Researcher: The surface this antibody Fv covers is helical, formed by two stretches of a coiled coil domain-containing protein from Cyanophyceae.

The target sequence is: MANQLNKTLEQNAENQKRYKEKVKAQIDKIDARIDEFRAKVDQAEADGKLKYQNMLEELTAKRDAAQQKFDELQNASESAWDDLQKGFESAWQELDQSFQKAVNNF

The starting heavy and light chains are: VH: EVQLVESGGGLVKPGGSLKLSCAASGFDDDFAYMSWVRQSPEKRLEWVATIGQFGSISYYPDSVKGRFTISRDNAKNTLYLQMSSLRSDDTAIYYCTRLVFTLPFFEYWGQGTILTVSS VL: DIVVTQSPKFMSTSAGDRVSITCKARQDISKFLNWYQQKPGQSPKLLIYRATSRHTGVPDRFTGSGSGTDFTLTISSVQSEDVADYFCQQGLGYPLTFGAGTKLELK

This is the structural model for those sequences.
Amino acid sequence: MANQLNKTLEQNAENQKRYKEKVKAQIDKIDARIDEFRAKVDQAEADGKLKYQNMLEELTAKRDAAQQKFDELQNASESAWDDLQKGFESAWQELDQSFQKAVNNF
Amino acid sequence: EVQLVESGGGLVKPGGSLKLSCAASGFDDDFAYMSWVRQSPEKRLEWVATIGQFGSISYYPDSVKGRFTISRDNAKNTLYLQMSSLRSDDTAIYYCTRLVFTLPFFEYWGQGTILTVSS
Amino acid sequence: DIVVTQSPKFMSTSAGDRVSITCKARQDISKFLNWYQQKPGQSPKLLIYRATSRHTGVPDRFTGSGSGTDFTLTISSVQSEDVADYFCQQGLGYPLTFGAGTKLELK
Repeated sequence: MANQLNKTLEQNAENQKRYKEKVKAQIDKIDARIDEFRAKVDQAEADGKLKYQNMLEELTAKRDAAQQKFDELQNASESAWDDLQKGFESAWQELDQSFQKAVNNF
Repeated sequence: EVQLVESGGGLVKPGGSLKLSCAASGFDDDFAYMSWVRQSPEKRLEWVATIGQFGSISYYPDSVKGRFTISRDNAKNTLYLQMSSLRSDDTAIYYCTRLVFTLPFFEYWGQGTILTVSS
Repeated sequence: DIVVTQSPKFMSTSAGDRVSITCKARQDISKFLNWYQQKPGQSPKLLIYRATSRHTGVPDRFTGSGSGTDFTLTISSVQSEDVADYFCQQGLGYPLTFGAGTKLELK
């Protein structure tokens, strides 16, 4: 009984570690693309620049919100993991929507 | 190493429905955006659906929007495409693909499964 | 929709020759242009992403170049295994769209 419980806890910890690593990698890819969008805003003509700045601000805010939820998840206790994971995935959905809007307009 | 294996293709009459499956394995990152891309008999390639890694976000071109539904079961590493209101111009090879969503490009492709829509 | 146009549609060449395939976008797509190879009876495979980056395992003889609206895939010394259809695909905006393809044959 105790040995099987310990094996289950080790598997949960490993699954959570893989989840965190994969999320980190995807946030890093979004950050790289945000840097490219920012460079395009800096070079934009005046009459289009405000639109691009507003889209970049929205994207950055959603990215920061997802990062904050991810930071909470990285420090989660076992009992808090499921609820924090749901909160993170909701924030990711908003980030993805904002990112796809940016891809289509930059 | 990376494998994407499609199944479920066949012959369907116009107006019919069919569900495609794609079994995924061998990824270093099982956590990926996935897509369906089709190739017509004239060899034209067309993107037809994308789904995010959590399965909650999906998007489609106008040509299939409202008729096709992409879904995934991450526990089974399986991607699906439910197709309805099929038309003769949906006849194609349907490829399951892994999408690098930030750039975007289709990194890995399955062997394809054939859908024929004919009277 | 962002249209990309490939030329030529067909190309017949000799082994060892240098060949170029062009892809022209209707609008500035920066470097968001990708190239795929489809050998007879096979599915497409990624060759080049982001205009110039080779995917893992792609030989050095394949070179992508260009930015903005004009992009080129160059094969510096064609080999017999390079007989295939080649497709470009723009990745700037949805819907993601492909060129019509270029068929490469050997004489």

Numbering is sequential along each chain, with no antibody scheme. What lies on that surface?

Modeller: One stretch carries target Tyr19, Lys22, Gln26, Lys29, Arg33 and Glu36, and the other Phe88, Trp92, Gln93, Asp96 and Gln100, so aromatic rings sit among polar and charged groups. The heavy-chain loops cover most of it. Every structure and outcome we discuss is a computational prediction, not a measurement.

Researcher: With the start as the running best, what do light-chain F32R and L92F do?

Modeller: That design ranks worse. Light-chain Phe32 in CDR-L1 rests against target Arg33, while Leu92 in CDR-L3 only grazes target Val103, Asn104 and Phe106. Arginine beside arginine could repel, but the variant has no reliable placement, and neither change can be singled out.

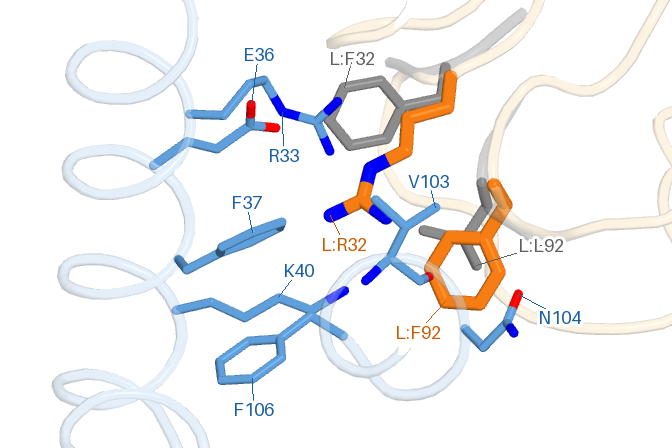
Light-chain F32R and L92F near target Arg33, Val103 and Phe106, with old side chains gray, new ones orange and target residues blue. Here and below, any dashes link polar atoms that lie close in one sampled model; the text goes by what most predictions agree on, which may be fewer bonds.

Researcher: What about heavy-chain Y59E with light-chain R50K?

Modeller: It is far less likely to bind, by the model. Heavy-chain Tyr59 in CDR-H2 lies against target Gln100, and light-chain Arg50 in CDR-L2 forms a salt bridge with target Glu36. Glutamate gives up the ring's broad surface, and lysine keeps the charge with fewer hydrogen-bonding options. Either might matter, though the new contacts are uncertain.

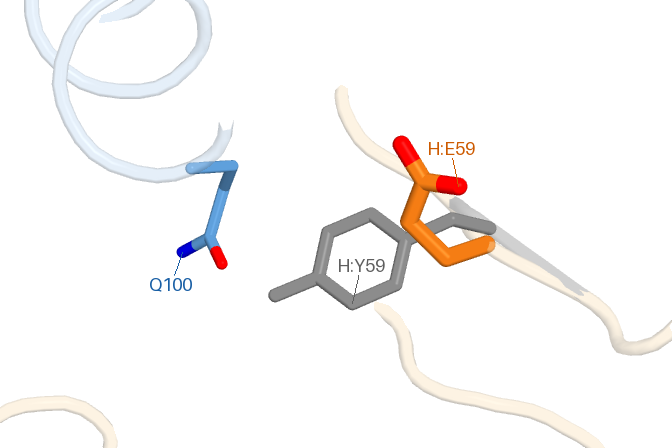
Heavy-chain Y59E near target Gln100, with the variant laid onto the earlier design's pose.

Researcher: And light-chain F32S with G93Y?

Modeller: The pair comes out far behind in the prediction, without a dependable pose. Serine removes the ring beside target Arg33. Light-chain Gly93 just brushes target Val103 and Asn104, and tyrosine there may be too bulky or restrict the loop's backbone.

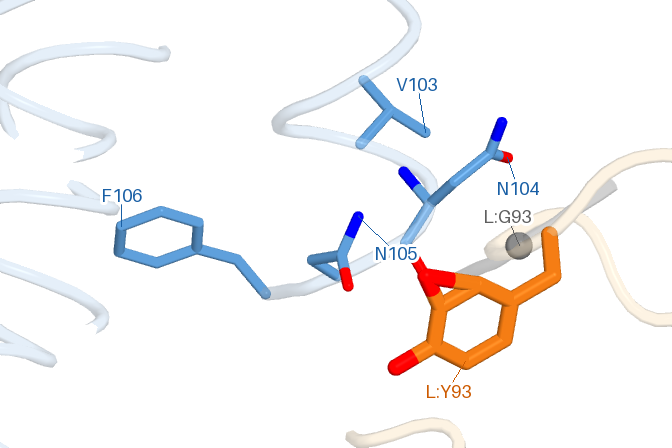
Light-chain G93Y near target Val103, Asn104, Asn105 and Phe106.

Researcher: How do heavy-chain D29T and Y33V fare?

Modeller: Together they are predicted to destabilize the complex greatly. Both are in CDR-H1, where Asp29 has no lasting target contact but Tyr33 hydrogen-bonds to target Trp92 and Asp96. Valine's side chain cannot make those bonds, which is a plausible cause, although the variant's position is unresolved.

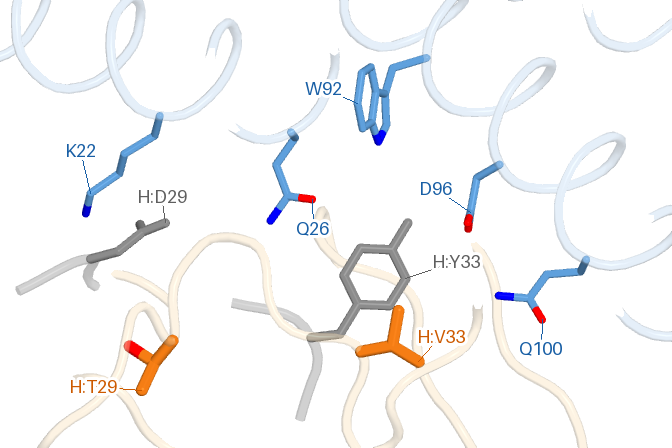
Heavy-chain Y33V and D29T with target Lys22, Gln26, Trp92 and Asp96.

Researcher: What happens with heavy-chain I57E and T102N?

Modeller: They rank far worse. Ile57 in CDR-H2 leans on target Gln93 and Asp96, so glutamate could put like charges together. Thr102 in CDR-H3 touches target Lys29 and Phe99 and hydrogen-bonds to Arg33 through backbone. With no trustworthy pose, asparagine's part is unclear.

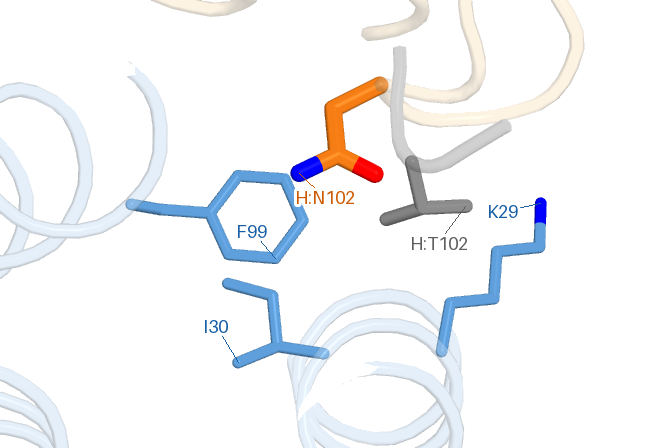
Heavy-chain T102N near target Lys29, Ile30 and Phe99, with the variant laid onto the earlier design's pose.

Researcher: And heavy-chain S56Y alone?

Modeller: By the model, that design is much less likely to bind. Ser56 in CDR-H2 only skims target Gln93. The variant cannot be placed with confidence, but I would infer that a large ring fits poorly here. The start remains the running best.

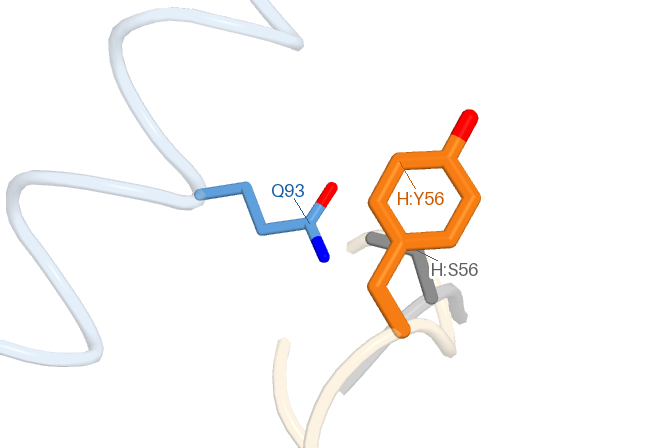
Heavy-chain S56Y beside target Gln93.

Researcher: What do heavy-chain D29F and P104L give?

Modeller: This design comes out ahead in the prediction and becomes the running best. Neither position holds a steady target contact before or after, so the effect may come through loop shape. Heavy-chain Asp28 gains a salt bridge with target Lys22, and light-chain Tyr94 settles against target Gln100. Meanwhile heavy-chain Gln53 leaves target Trp92, and heavy-chain Phe101 and Thr102 leave target Phe99.

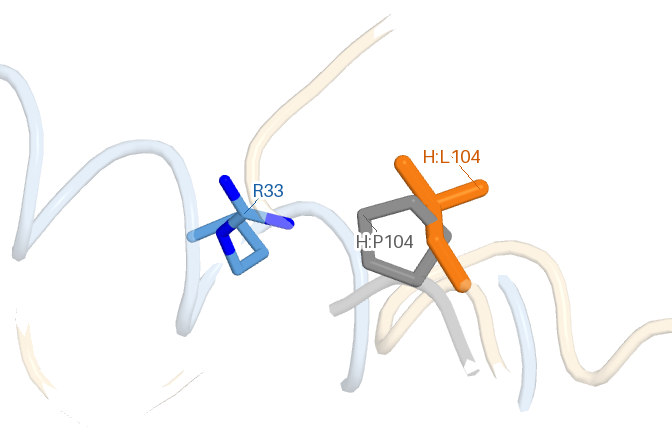
Heavy-chain P104L with target Arg33.

Researcher: On that background, what about heavy-chain Q53L and light-chain G93D?

Modeller: They rank worse. Heavy-chain Gln53 in CDR-H2 now hydrogen-bonds to target Gln26, whereas leucine can only rest against Gln26 and Trp92. Light-chain Asp93 makes fuller contact with target Asn104 than glycine does. The CDR-H3 contacts with target Phe99 return, but heavy-chain Ile57 loses target Gln93 and Asp96, and heavy-chain Phe101 loses target Gln26. The losses seem to outweigh the gains.

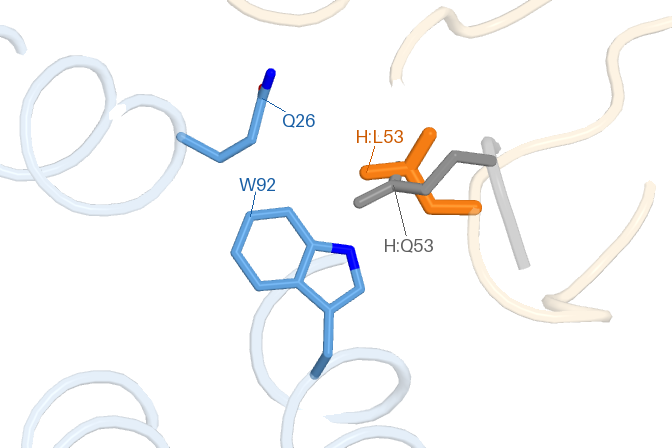
Heavy-chain Q53L with target Gln26 and Trp92.

Researcher: What if heavy-chain F29D restores the aspartate?

Modeller: That is predicted to destabilize the complex severely, and no clear pose remains. This isolates position 29: with heavy-chain Leu104 present, phenylalanine is strongly preferred to aspartate. Target contacts do not explain it, but the ring may brace CDR-H1 from within.

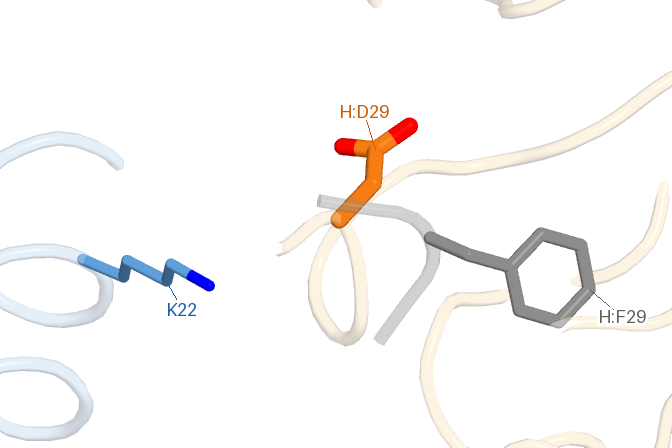
Heavy-chain F29D with target Lys22.

Researcher: How about heavy-chain F54N with light-chain Y94E?

Modeller: The design falls far behind in the prediction. Heavy-chain Phe54 in CDR-H2 nestles among target Tyr19, Phe88, Glu89 and Trp92, a largely aromatic patch that small, polar asparagine would probably fill poorly. Light-chain Tyr94 lies along target Gln100, with a backbone hydrogen bond to Asn104. Both rings go at once and the pose becomes uncertain, so their shares are unknown.

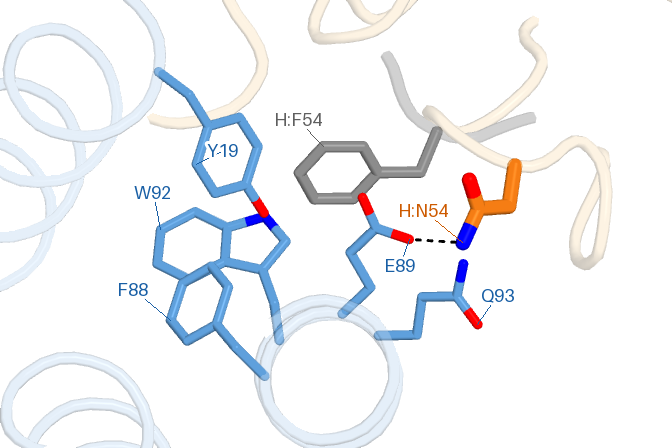
Heavy-chain F54N with target Tyr19, Phe88, Glu89 and Trp92.

Researcher: And heavy-chain F31L?

Modeller: It ranks far worse. Phe31 in CDR-H1 presses against target Tyr19 and Lys22 and makes a backbone hydrogen bond to Gln26. Leucine is also hydrophobic, yet yields no reliable pose, which suggests that the ring's size or flat face matters.

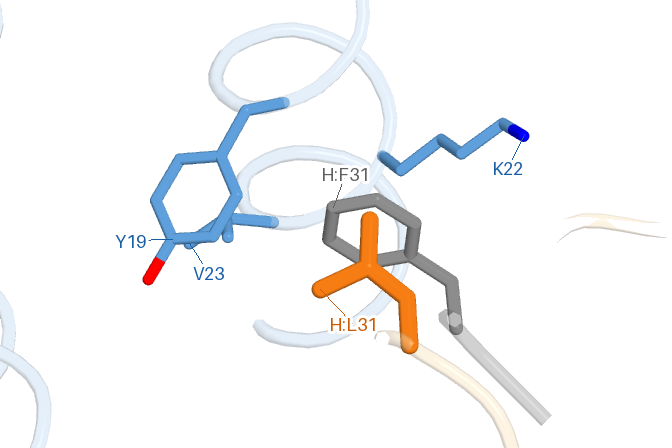
Heavy-chain F31L with target Tyr19, Lys22 and Val23.

Researcher: What comes of heavy-chain T102E with light-chain F32P?

Modeller: This one is more likely to bind, by the model, and both changes join the running best. Heavy-chain Glu102 keeps threonine's contact with target Lys29 and the backbone hydrogen bond to Arg33. A negative charge may suit those positive neighbours, though no salt bridge appears. Light-chain Pro32 gives up the contact with target Arg33, which now lies near the like charge of light-chain Arg50. So the ring at 32 is dispensable here, but neither change earns the credit alone.

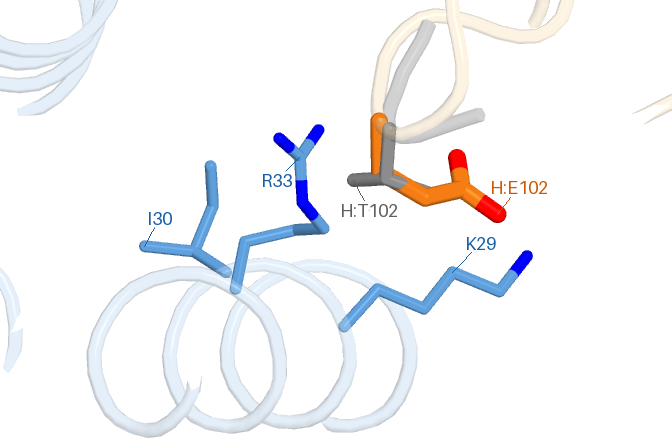
Heavy-chain T102E with target Lys29, Ile30 and Arg33.

Researcher: What about heavy-chain E102F and light-chain L92Y?

Modeller: They are predicted to destabilize the complex substantially. Phenylalanine removes the negative charge beside target Lys29 and Arg33, while tyrosine enlarges light-chain Leu92, which now touches target Phe106. Lost attraction or crowding could be responsible, but there is no firm pose to tell them apart.

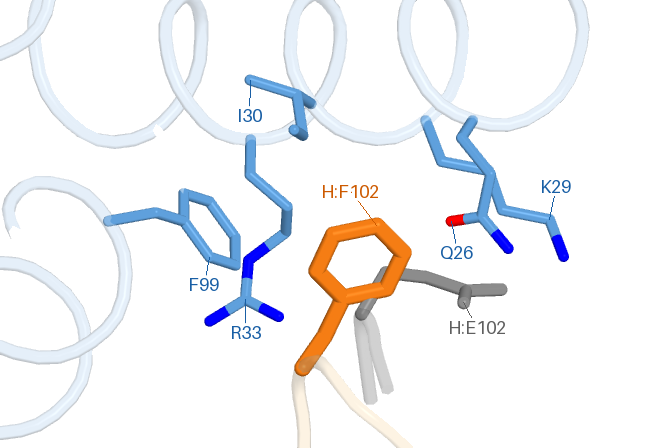
Heavy-chain E102F with target Gln26, Lys29, Arg33 and Phe99.

Researcher: And heavy-chain Y33K with F101Y?

Modeller: That design ranks far worse. Lys33 trades tyrosine's hydrogen bonds to target Trp92 and Asp96 for a salt bridge with Asp96. In CDR-H3, Phe101 contacts target Gln26, Ile30 and Trp92, whereas Tyr101 meets Ile30, Asp96 and Phe99. The binder shifts, and heavy-chain Leu104 reaches target Gln100, but heavy-chain Asp28 loses a salt bridge with target Arg18 and heavy-chain Phe31 loses target Tyr19 and Gln26. The new contacts apparently cannot make up for displacing CDR-H1.

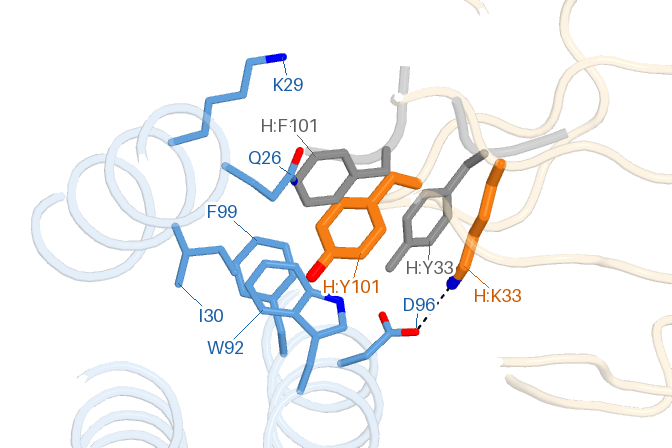
Heavy-chain F101Y and Y33K with target Gln26, Ile30, Trp92, Asp96 and Phe99.

Researcher: What does heavy-chain S56N do?

Modeller: It comes out far ahead in the prediction and becomes the running best. Ser56 by now hydrogen-bonds to target Gln93. Asparagine rests against Gln93, with a backbone hydrogen bond there, and also bonds to the backbone of target Glu89. Heavy-chain Gln53 gains a hydrogen bond to target Trp92, and heavy-chain Phe101 reaches target Lys29. A compact amide seems to extend serine's reach without tyrosine's bulk.

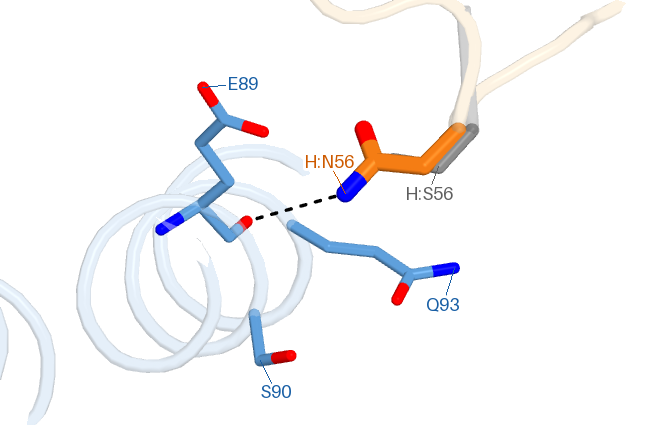
Heavy-chain S56N with target Glu89, Ser90 and Gln93.

Researcher: Which design is best overall?

Modeller: The one carrying heavy-chain D29F, S56N, T102E and P104L with light-chain F32P. It ranks far better than the start, and its predicted interface is confident.

Its sequences are: VH: EVQLVESGGGLVKPGGSLKLSCAASGFDFDFAYMSWVRQSPEKRLEWVATIGQFGNISYYPDSVKGRFTISRDNAKNTLYLQMSSLRSDDTAIYYCTRLVFELLFFEYWGQGTILTVSS VL: DIVVTQSPKFMSTSAGDRVSITCKARQDISKPLNWYQQKPGQSPKLLIYRATSRHTGVPDRFTGSGSGTDFTLTISSVQSEDVADYFCQQGLGYPLTFGAGTKLELK

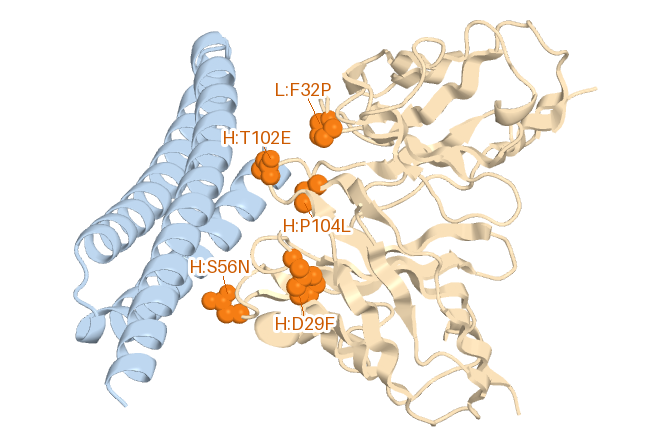
The whole final complex, with the target pale blue, the binder pale orange and side chains that differ from the start as orange spheres.

Researcher: So what does this target want from a binder?

Modeller: The predictions favor heavy-chain aromatics across both helices: Phe31 against target Tyr19 and Lys22, Phe54 in the Tyr19, Phe88 and Trp92 patch, Phe101 against Ile30 and Trp92, and Tyr33 bonding to Trp92 and Asp96. They also favor heavy-chain amides, with Gln53 at target Gln26 and Trp92, and Asn56 at target Glu89 and Gln93. Acidic heavy-chain Asp28 and Asp30 meet target Arg18, heavy-chain Glu102 sits by target Lys29, and light-chain Arg50 pairs with target Glu36. Heavy-chain Phe29 appears to help indirectly.

The clearest things to avoid, since each is changed alone, are heavy-chain leucine at 31, tyrosine at 56 and aspartate at 29 alongside Leu104. On the weaker evidence of paired changes, the predictions also disfavor replacing heavy-chain Tyr33, Phe54 or Phe101, and adding bulk at light-chain 92 or 93.